The target is a bacterial HTH cro/C1-type domain-containing protein.

Target sequence: MQAKDKKQEFIQAFGRVIKKLREESKRSARSISYEINLSKTTLLLAETGKLDPQITTFCKISEAFYIPPDKLLKMVYEELPKDWTIVD

Starting nanobody, numbered sequentially along the chain: QVQLVESGGGLVQAGGSLRLSCAASGISISYFNMGWYRQAPGKERELVAGITDDGSKKYYADSVKGRFTISRDNAKNTVYLQMNSLKPEDTAVYYCAALKIGRDFRFYWGQGTQVTVSS

All structures and binding outcomes here are computed, not measured.

## Mutant 1

The binder takes three edits: Met34 to Ser in CDR1, and Phe105 to Trp and Phe107 to Gln in CDR3. Met34 only grazes target Tyr66. Phe105 rests on target Val17, Lys20, Leu21 and Met75, and Phe107 on target Leu21, Glu24 and Ser25.

The bottom line is much poorer predicted binding than the incumbent, our starting design. Trp105 keeps the packing, but Gln107 leaves its helical patch to hydrogen-bond with target Tyr66. Uncovering Leu21 plausibly costs more than that bond returns.

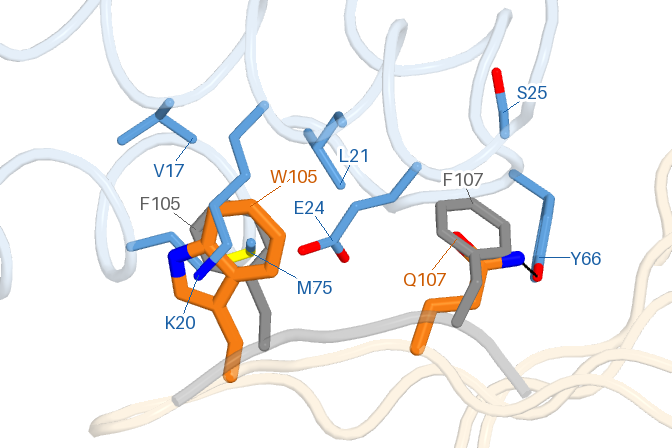
Phe105 to Trp and Phe107 to Gln, with old side chains gray, new ones orange, and target residues including Leu21, Tyr66 and Met75 blue. These views use one predicted model apiece and draw its polar contacts as dashes; the discussion ignores those that don't recur across predictions.

## Mutant 2

Tyr59 to Leu changes a CDR2 residue lying against target Glu63 and Tyr66, while Phe107 to Lys replaces the ring on target Leu21.

For this variant, binding probably deteriorates sharply. No reliable pose emerges. Two aromatic surfaces go at once, and a charged lysine likely covers leucine poorly.

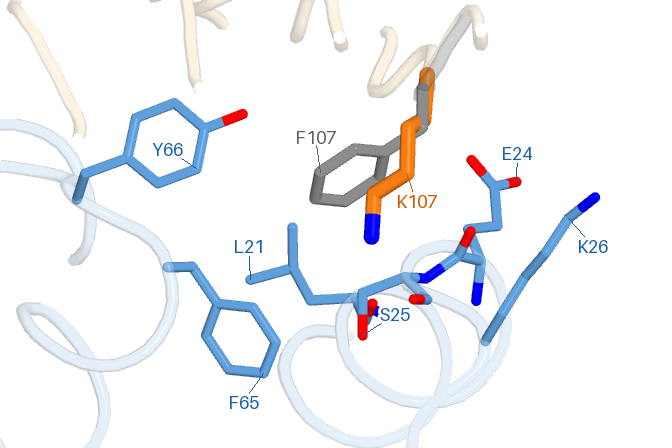
Phe107 to Lys, overlaid on the incumbent's pose near target Leu21, Glu24 and Ser25.

## Mutant 3

Thr52 to Arg alters the CDR2 contact with target Pro68. Leu99 to Val shortens a CDR3 side chain touching target Tyr66 and Ile67.

This binder is predicted to fall far short of the incumbent. Its placement is uncertain. Arginine may be too long for the space beside Pro68, though the two edits cannot be separated.

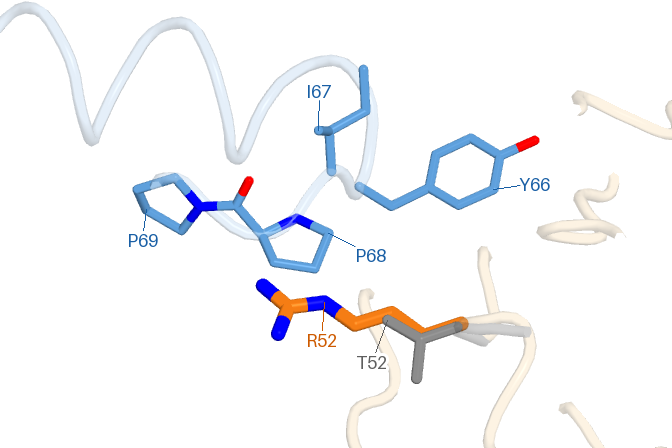
Thr52 to Arg beside target Tyr66, Ile67 and Pro68.

## Mutant 4

Both edits are in CDR3: Ala97 to Phe, at the fringe of target Tyr66, and Arg103 to Ile, where arginine packs and hydrogen-bonds with target Glu78.

The net result is much weaker modelled binding. Ile103 keeps the packing and its own backbone hydrogen bond, but loses the bond to Glu78's backbone. Phe97 reaches Tyr66 while binder Asn33 and Tyr37 stop packing there, suggesting that the new ring displaces useful neighbors.

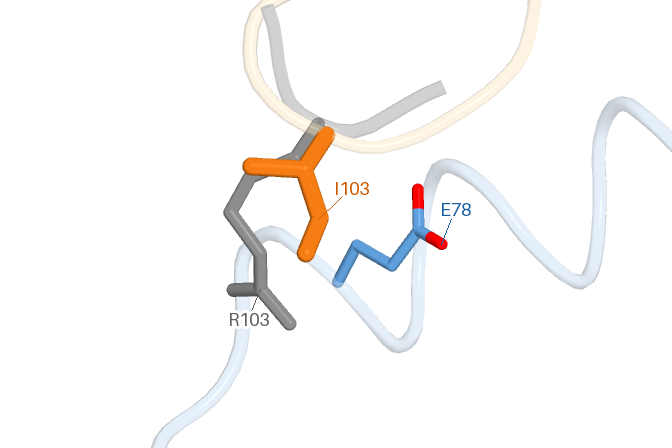
Arg103 to Ile next to target Glu78.

## Mutant 5

Tyr59 to Phe, Phe105 to Trp and Phe107 to Met alter the rings that lie on target Tyr66, Met75 and Leu21, respectively.

With these edits, binding probably weakens. Phe59 and Trp105 retain their packing partners. Met107 holds target Glu24 and Ser25 but misses Leu21, and binder Ile101 slips off target Met75. Thinner cover of this hydrophobic patch is a likely cause.

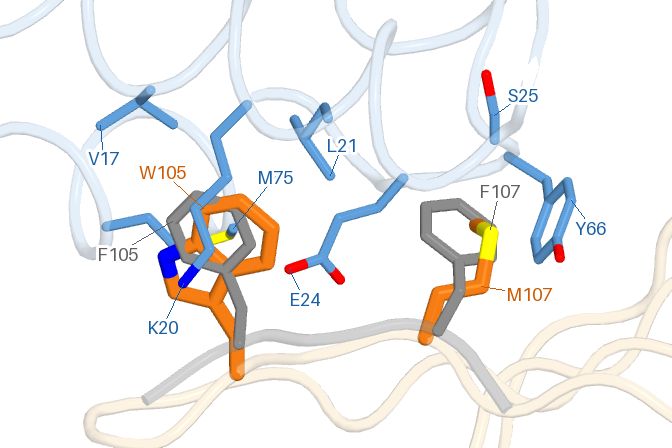
Phe105 to Trp and Phe107 to Met among target Lys20, Leu21, Glu24 and Met75.

## Mutant 6

Met34 to Asn changes a residue with little target contact. Leu99 to Arg replaces the leucine on target Tyr66 and Ile67.

This binder is expected to underperform the incumbent badly. It finds no convincing pose, perhaps because arginine brings charge into a nonpolar spot. Position 34 usually faces a nanobody's core, so the fold could also suffer.

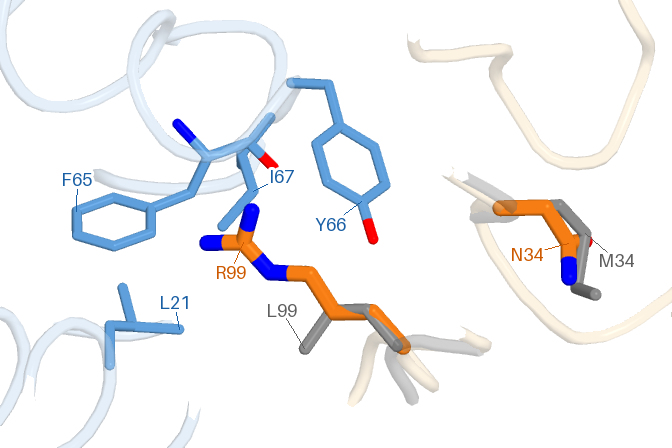
Leu99 to Arg and Met34 to Asn, superimposed on the incumbent's pose near target Phe65, Tyr66 and Ile67.

## Mutant 7

Met34 to Tyr and Ala97 to Val enlarge two residues that skim target Tyr66. Phe105 to Val shrinks the side chain spanning target Leu21 and Met75.

The upshot is far poorer predicted binding. The complex cannot be placed reliably. Valine is probably too short to bridge the two helices, and the enlarged residues may add crowding.

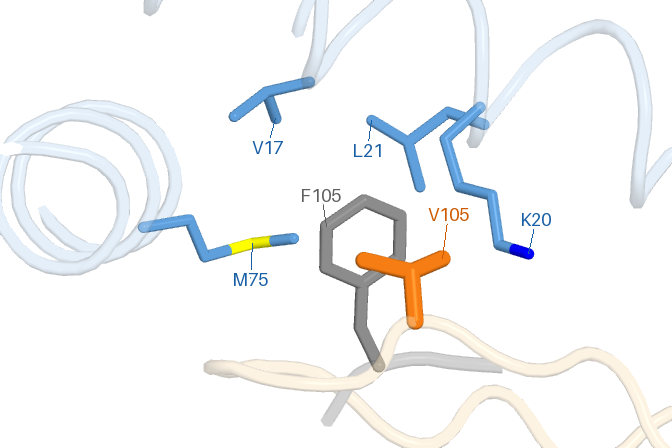
Phe105 to Val facing target Val17, Lys20, Leu21 and Met75.

## Mutant 8

The edits are Asn33 to Arg, Leu99 to Phe and Arg103 to Lys. Asn33, in CDR1, hydrogen-bonds to the backbone of target Tyr66. Leu99 packs on the same target loop, and Arg103 holds target Glu78.

For this combination, binding probably drops steeply. No dependable pose results. Two larger side chains may overfill the space around the Tyr66 loop.

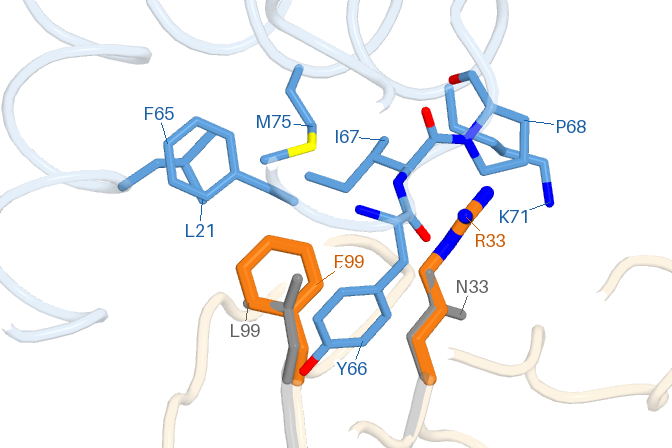
Leu99 to Phe and Asn33 to Arg, laid onto the incumbent's pose around target Tyr66, Ile67 and Pro68.

## Mutant 9

Gly35 to His adds a side chain in CDR1, where glycine scarcely reaches target Tyr66. Tyr59 to Trp widens the ring on target Glu63 and Tyr66.

This binder is predicted to outperform the incumbent, and it takes over with both edits. His35 packs against Tyr66 and hydrogen-bonds to the backbone of target Phe65. Trp59 gives up Glu63 but spreads across target Tyr66, Ile67 and Pro68. Binder Asn33 loses its hold on Tyr66, yet the two rings appear to more than compensate by enclosing the loop.

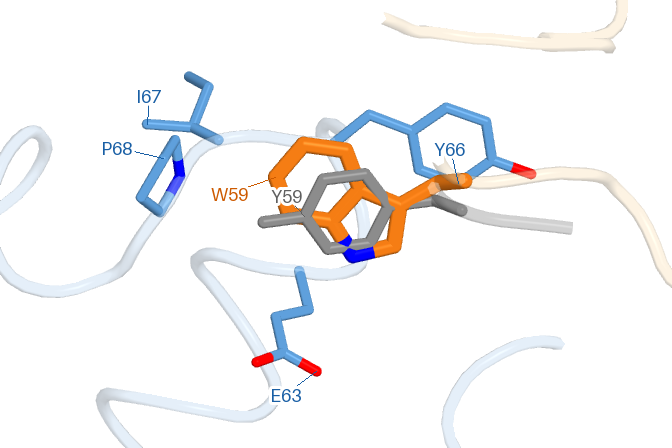
Tyr59 to Trp alongside target Glu63, Tyr66, Ile67 and Pro68.

## Mutant 10

Asn33 to Ser shortens a residue that now only brushes the target's Tyr66 loop. Arg106 to Ile, in CDR3, removes a charge loosely adjoining target Glu24.

In sum, predicted binding is much poorer. Neither new residue makes a lasting contact, and binder His35 loses both its hydrogen bond and its packing. Peripheral residues may therefore help position those that do the binding.

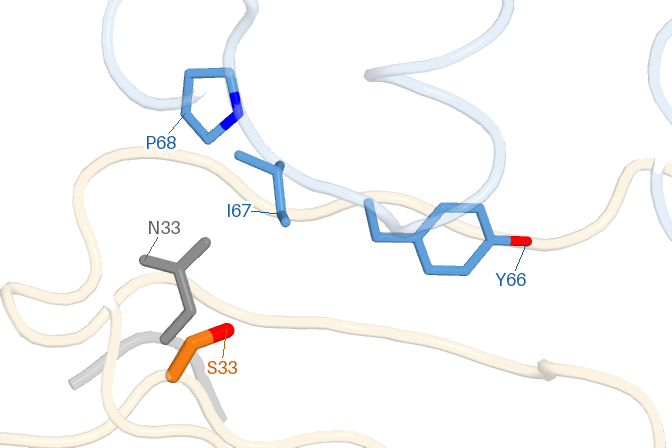
Asn33 to Ser near target Tyr66, Ile67 and Pro68.

## Mutant 11

The same two lightly touching positions change again, with Asn33 to Gln and Arg106 to Pro.

For this pair, binding probably worsens greatly. The pose is unresolved. Proline restricts the backbone and could distort CDR3 between Phe105 and Phe107, although glutamine may share the blame.

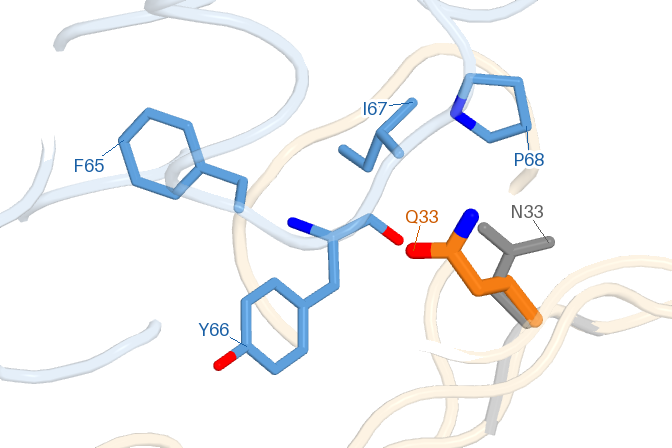
Asn33 to Gln, overlaid on the incumbent's pose by target Phe65, Tyr66 and Ile67.

## Mutant 12

Arg103 to Glu reverses the charge of a residue hydrogen-bonded to target Glu78. Asp104 to Trp enlarges its CDR3 neighbor, which has marginal contact with target Lys20.

This binder is expected to trail the incumbent by a wide margin. No trustworthy pose forms. Repulsion from target Glu78 and Glu79 is one possible reason, and the bulk of tryptophan another.

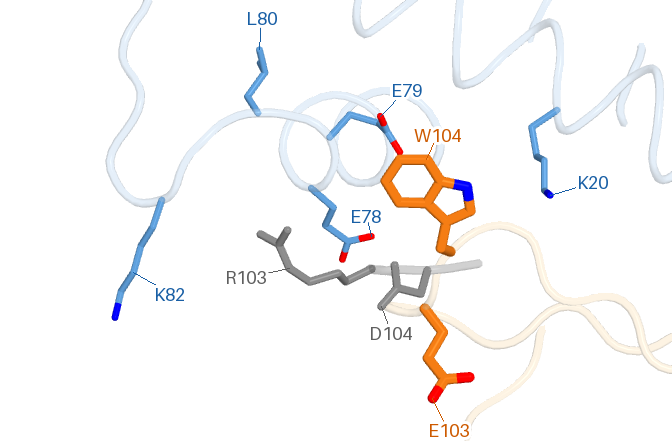
Asp104 to Trp and Arg103 to Glu near target Lys20, Glu78 and Glu79.

## Mutant 13

In CDR2, Gly50 to Val adds bulk at the edge of target Tyr66, and Trp59 to Phe trims the ring covering target Tyr66 through Pro68.

The bottom line is far weaker modelled binding. Both new residues pack on Tyr66, but Phe59 reaches nothing else, and binder His35 loses its contacts. Valine may be taking the room that histidine needs.

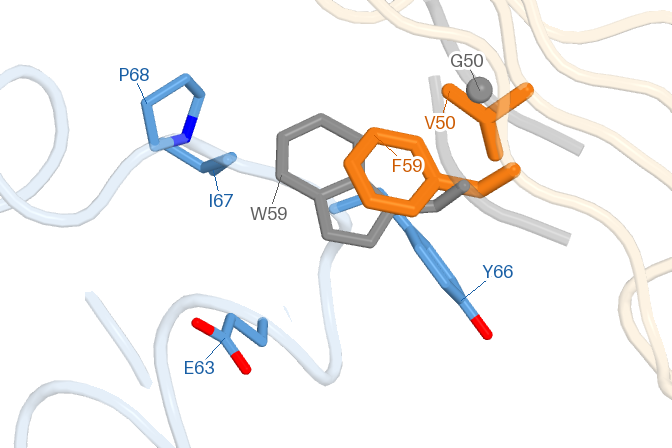
Trp59 to Phe and Gly50 to Val around target Tyr66, Ile67 and Pro68.

## Mutant 14

Trp59 to Tyr restores the original ring at the target's Tyr66 loop. It comes with Arg103 to Pro, at target Glu78, and Arg106 to Lys, near target Glu24.

For this variant, binding probably stays about the same, and the incumbent remains. Tyr59 touches only Tyr66, Pro103 packs on Glu78 without hydrogen bonds, and Lys106 stays peripheral. Binder Ile101 and Trp109 gain packing that may offset the losses. Since His35 is retained, it may matter more than Trp59.

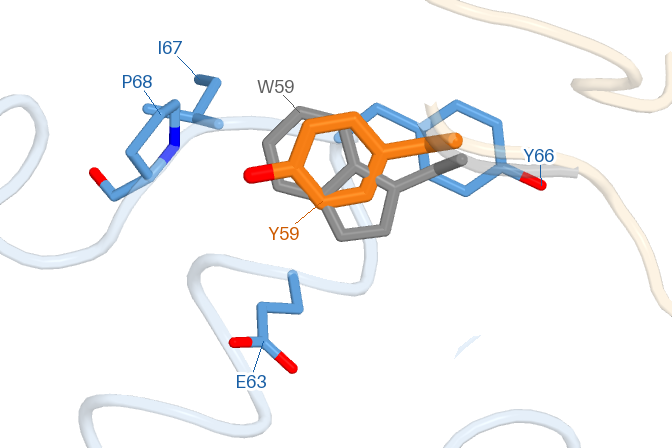
Trp59 to Tyr beside target Glu63, Tyr66, Ile67 and Pro68.

## Mutant 15

CDR3 takes Leu99 to Val, Ile101 to Glu and Phe105 to Trp. Leu99 currently touches target Leu21 and Ile67, Ile101 lies on target Lys71 and Met75, and Phe105 spans the two helices.

This binder is predicted to beat the incumbent and replaces it, carrying all three edits forward. Glu101 forms a salt bridge with Lys71 while packing against Lys71, Lys74 and Met75. Trp105 keeps target Lys20, Leu21 and Met75, and Val99 largely withdraws. Binder Trp59 also gains a hydrogen bond to target Glu63. Matching an acid to two lysines is an attractive explanation, but no mutant isolates it. Val99 and Trp105 both appeared in poorer mutants, so their companions seem to matter.

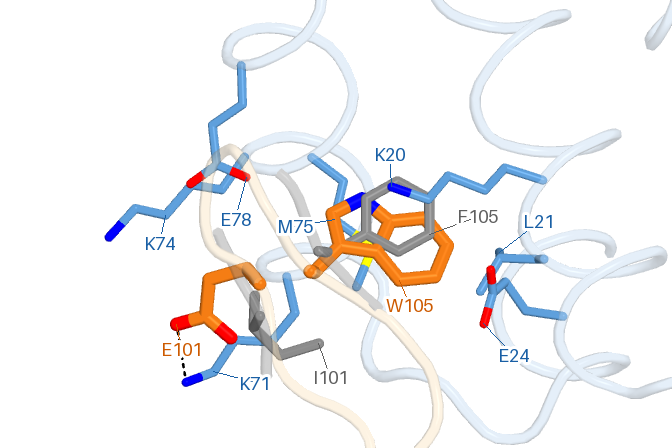
Phe105 to Trp and Ile101 to Glu among target Leu21, Lys71, Lys74 and Met75.

## Mutant 16

Asn33 to Gln lengthens a residue just grazing target Ile67 and Pro68. Arg106 to Asp reverses the charge near target Glu24.

The net result is much poorer predicted binding. Gln33 hydrogen-bonds to the backbone of target Tyr66, but Asp106 sits close to the like-charged Glu24. Binder Trp59 loses target Glu63, and binder Glu101 loses target Lys74. Repulsion and a shifted fit probably outweigh the new bond.

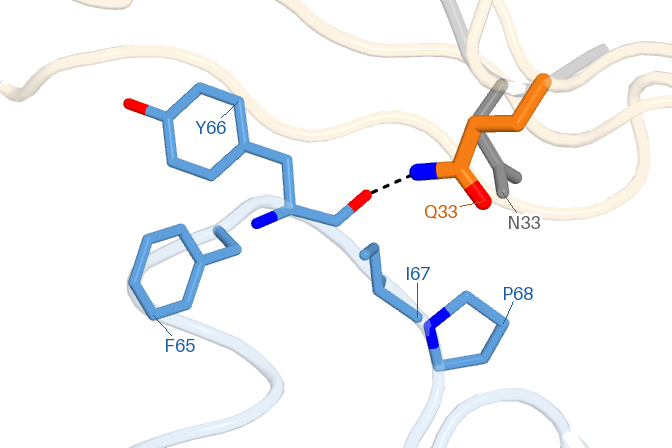
Asn33 to Gln close to target Tyr66, Ile67 and Pro68.

## Mutant 17

Thr52 to Val removes a hydroxyl beside target Pro68, and Trp105 to Lys replaces the ring on target Lys20, Leu21 and Met75.

For this variant, binding probably deteriorates severely. No credible pose is found. Lysine likely suits this site poorly, putting charge on a hydrophobic patch next to another lysine.

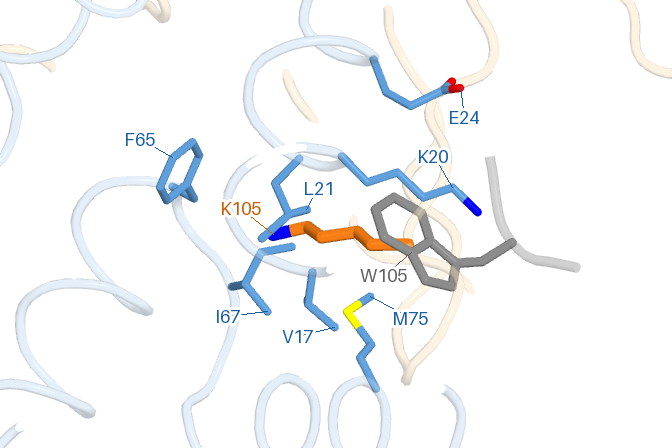
Trp105 to Lys, superimposed on the incumbent's pose near target Lys20, Leu21 and Met75.

## What the target asks of a binder

The best design is mutant 15, carrying Gly35 to His, Tyr59 to Trp, Leu99 to Val, Ile101 to Glu and Phe105 to Trp. It is predicted to bind far better than the start, with a confidently modelled interface.

Final sequence: QVQLVESGGGLVQAGGSLRLSCAASGISISYFNMHWYRQAPGKERELVAGITDDGSKKWYADSVKGRFTISRDNAKNTVYLQMNSLKPEDTAVYYCAAVKEGRDWRFYWGQGTQVTVSS

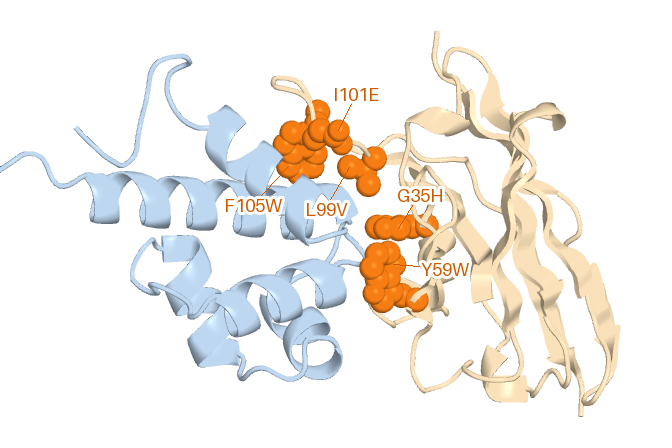
The final complex, with the target pale blue, the binder pale orange and side chains that differ from the start as orange spheres.

The predictions favor aromatic side chains on two target surfaces. The helical patch around Leu21 and Met75 takes Trp or Phe at binder position 105 and Phe at 107. The Tyr66 loop takes His at 35, which bonds to Tyr66's backbone in the final model, and Trp or Tyr at 59, with Thr52 against target Pro68. Binder framework residues Tyr37, Glu44, Leu47 and Trp109 extend the interface around target Ser25 to Ser31.

At the edges, the predictions favor Glu at binder position 101, facing target Lys71 and Lys74, and Arg or Lys at 106, near target Glu24. Binder Arg103 hydrogen-bonds to target Glu78, though proline is tolerated in one combination.

They disfavor nonaromatic residues at binder positions 105 and 107, acids at 103 and 106, extra bulk at 50, 52, 97 and 99, and replacing Asn33 or Met34. Every mutant combines edits, so each preference for a single position remains an inference.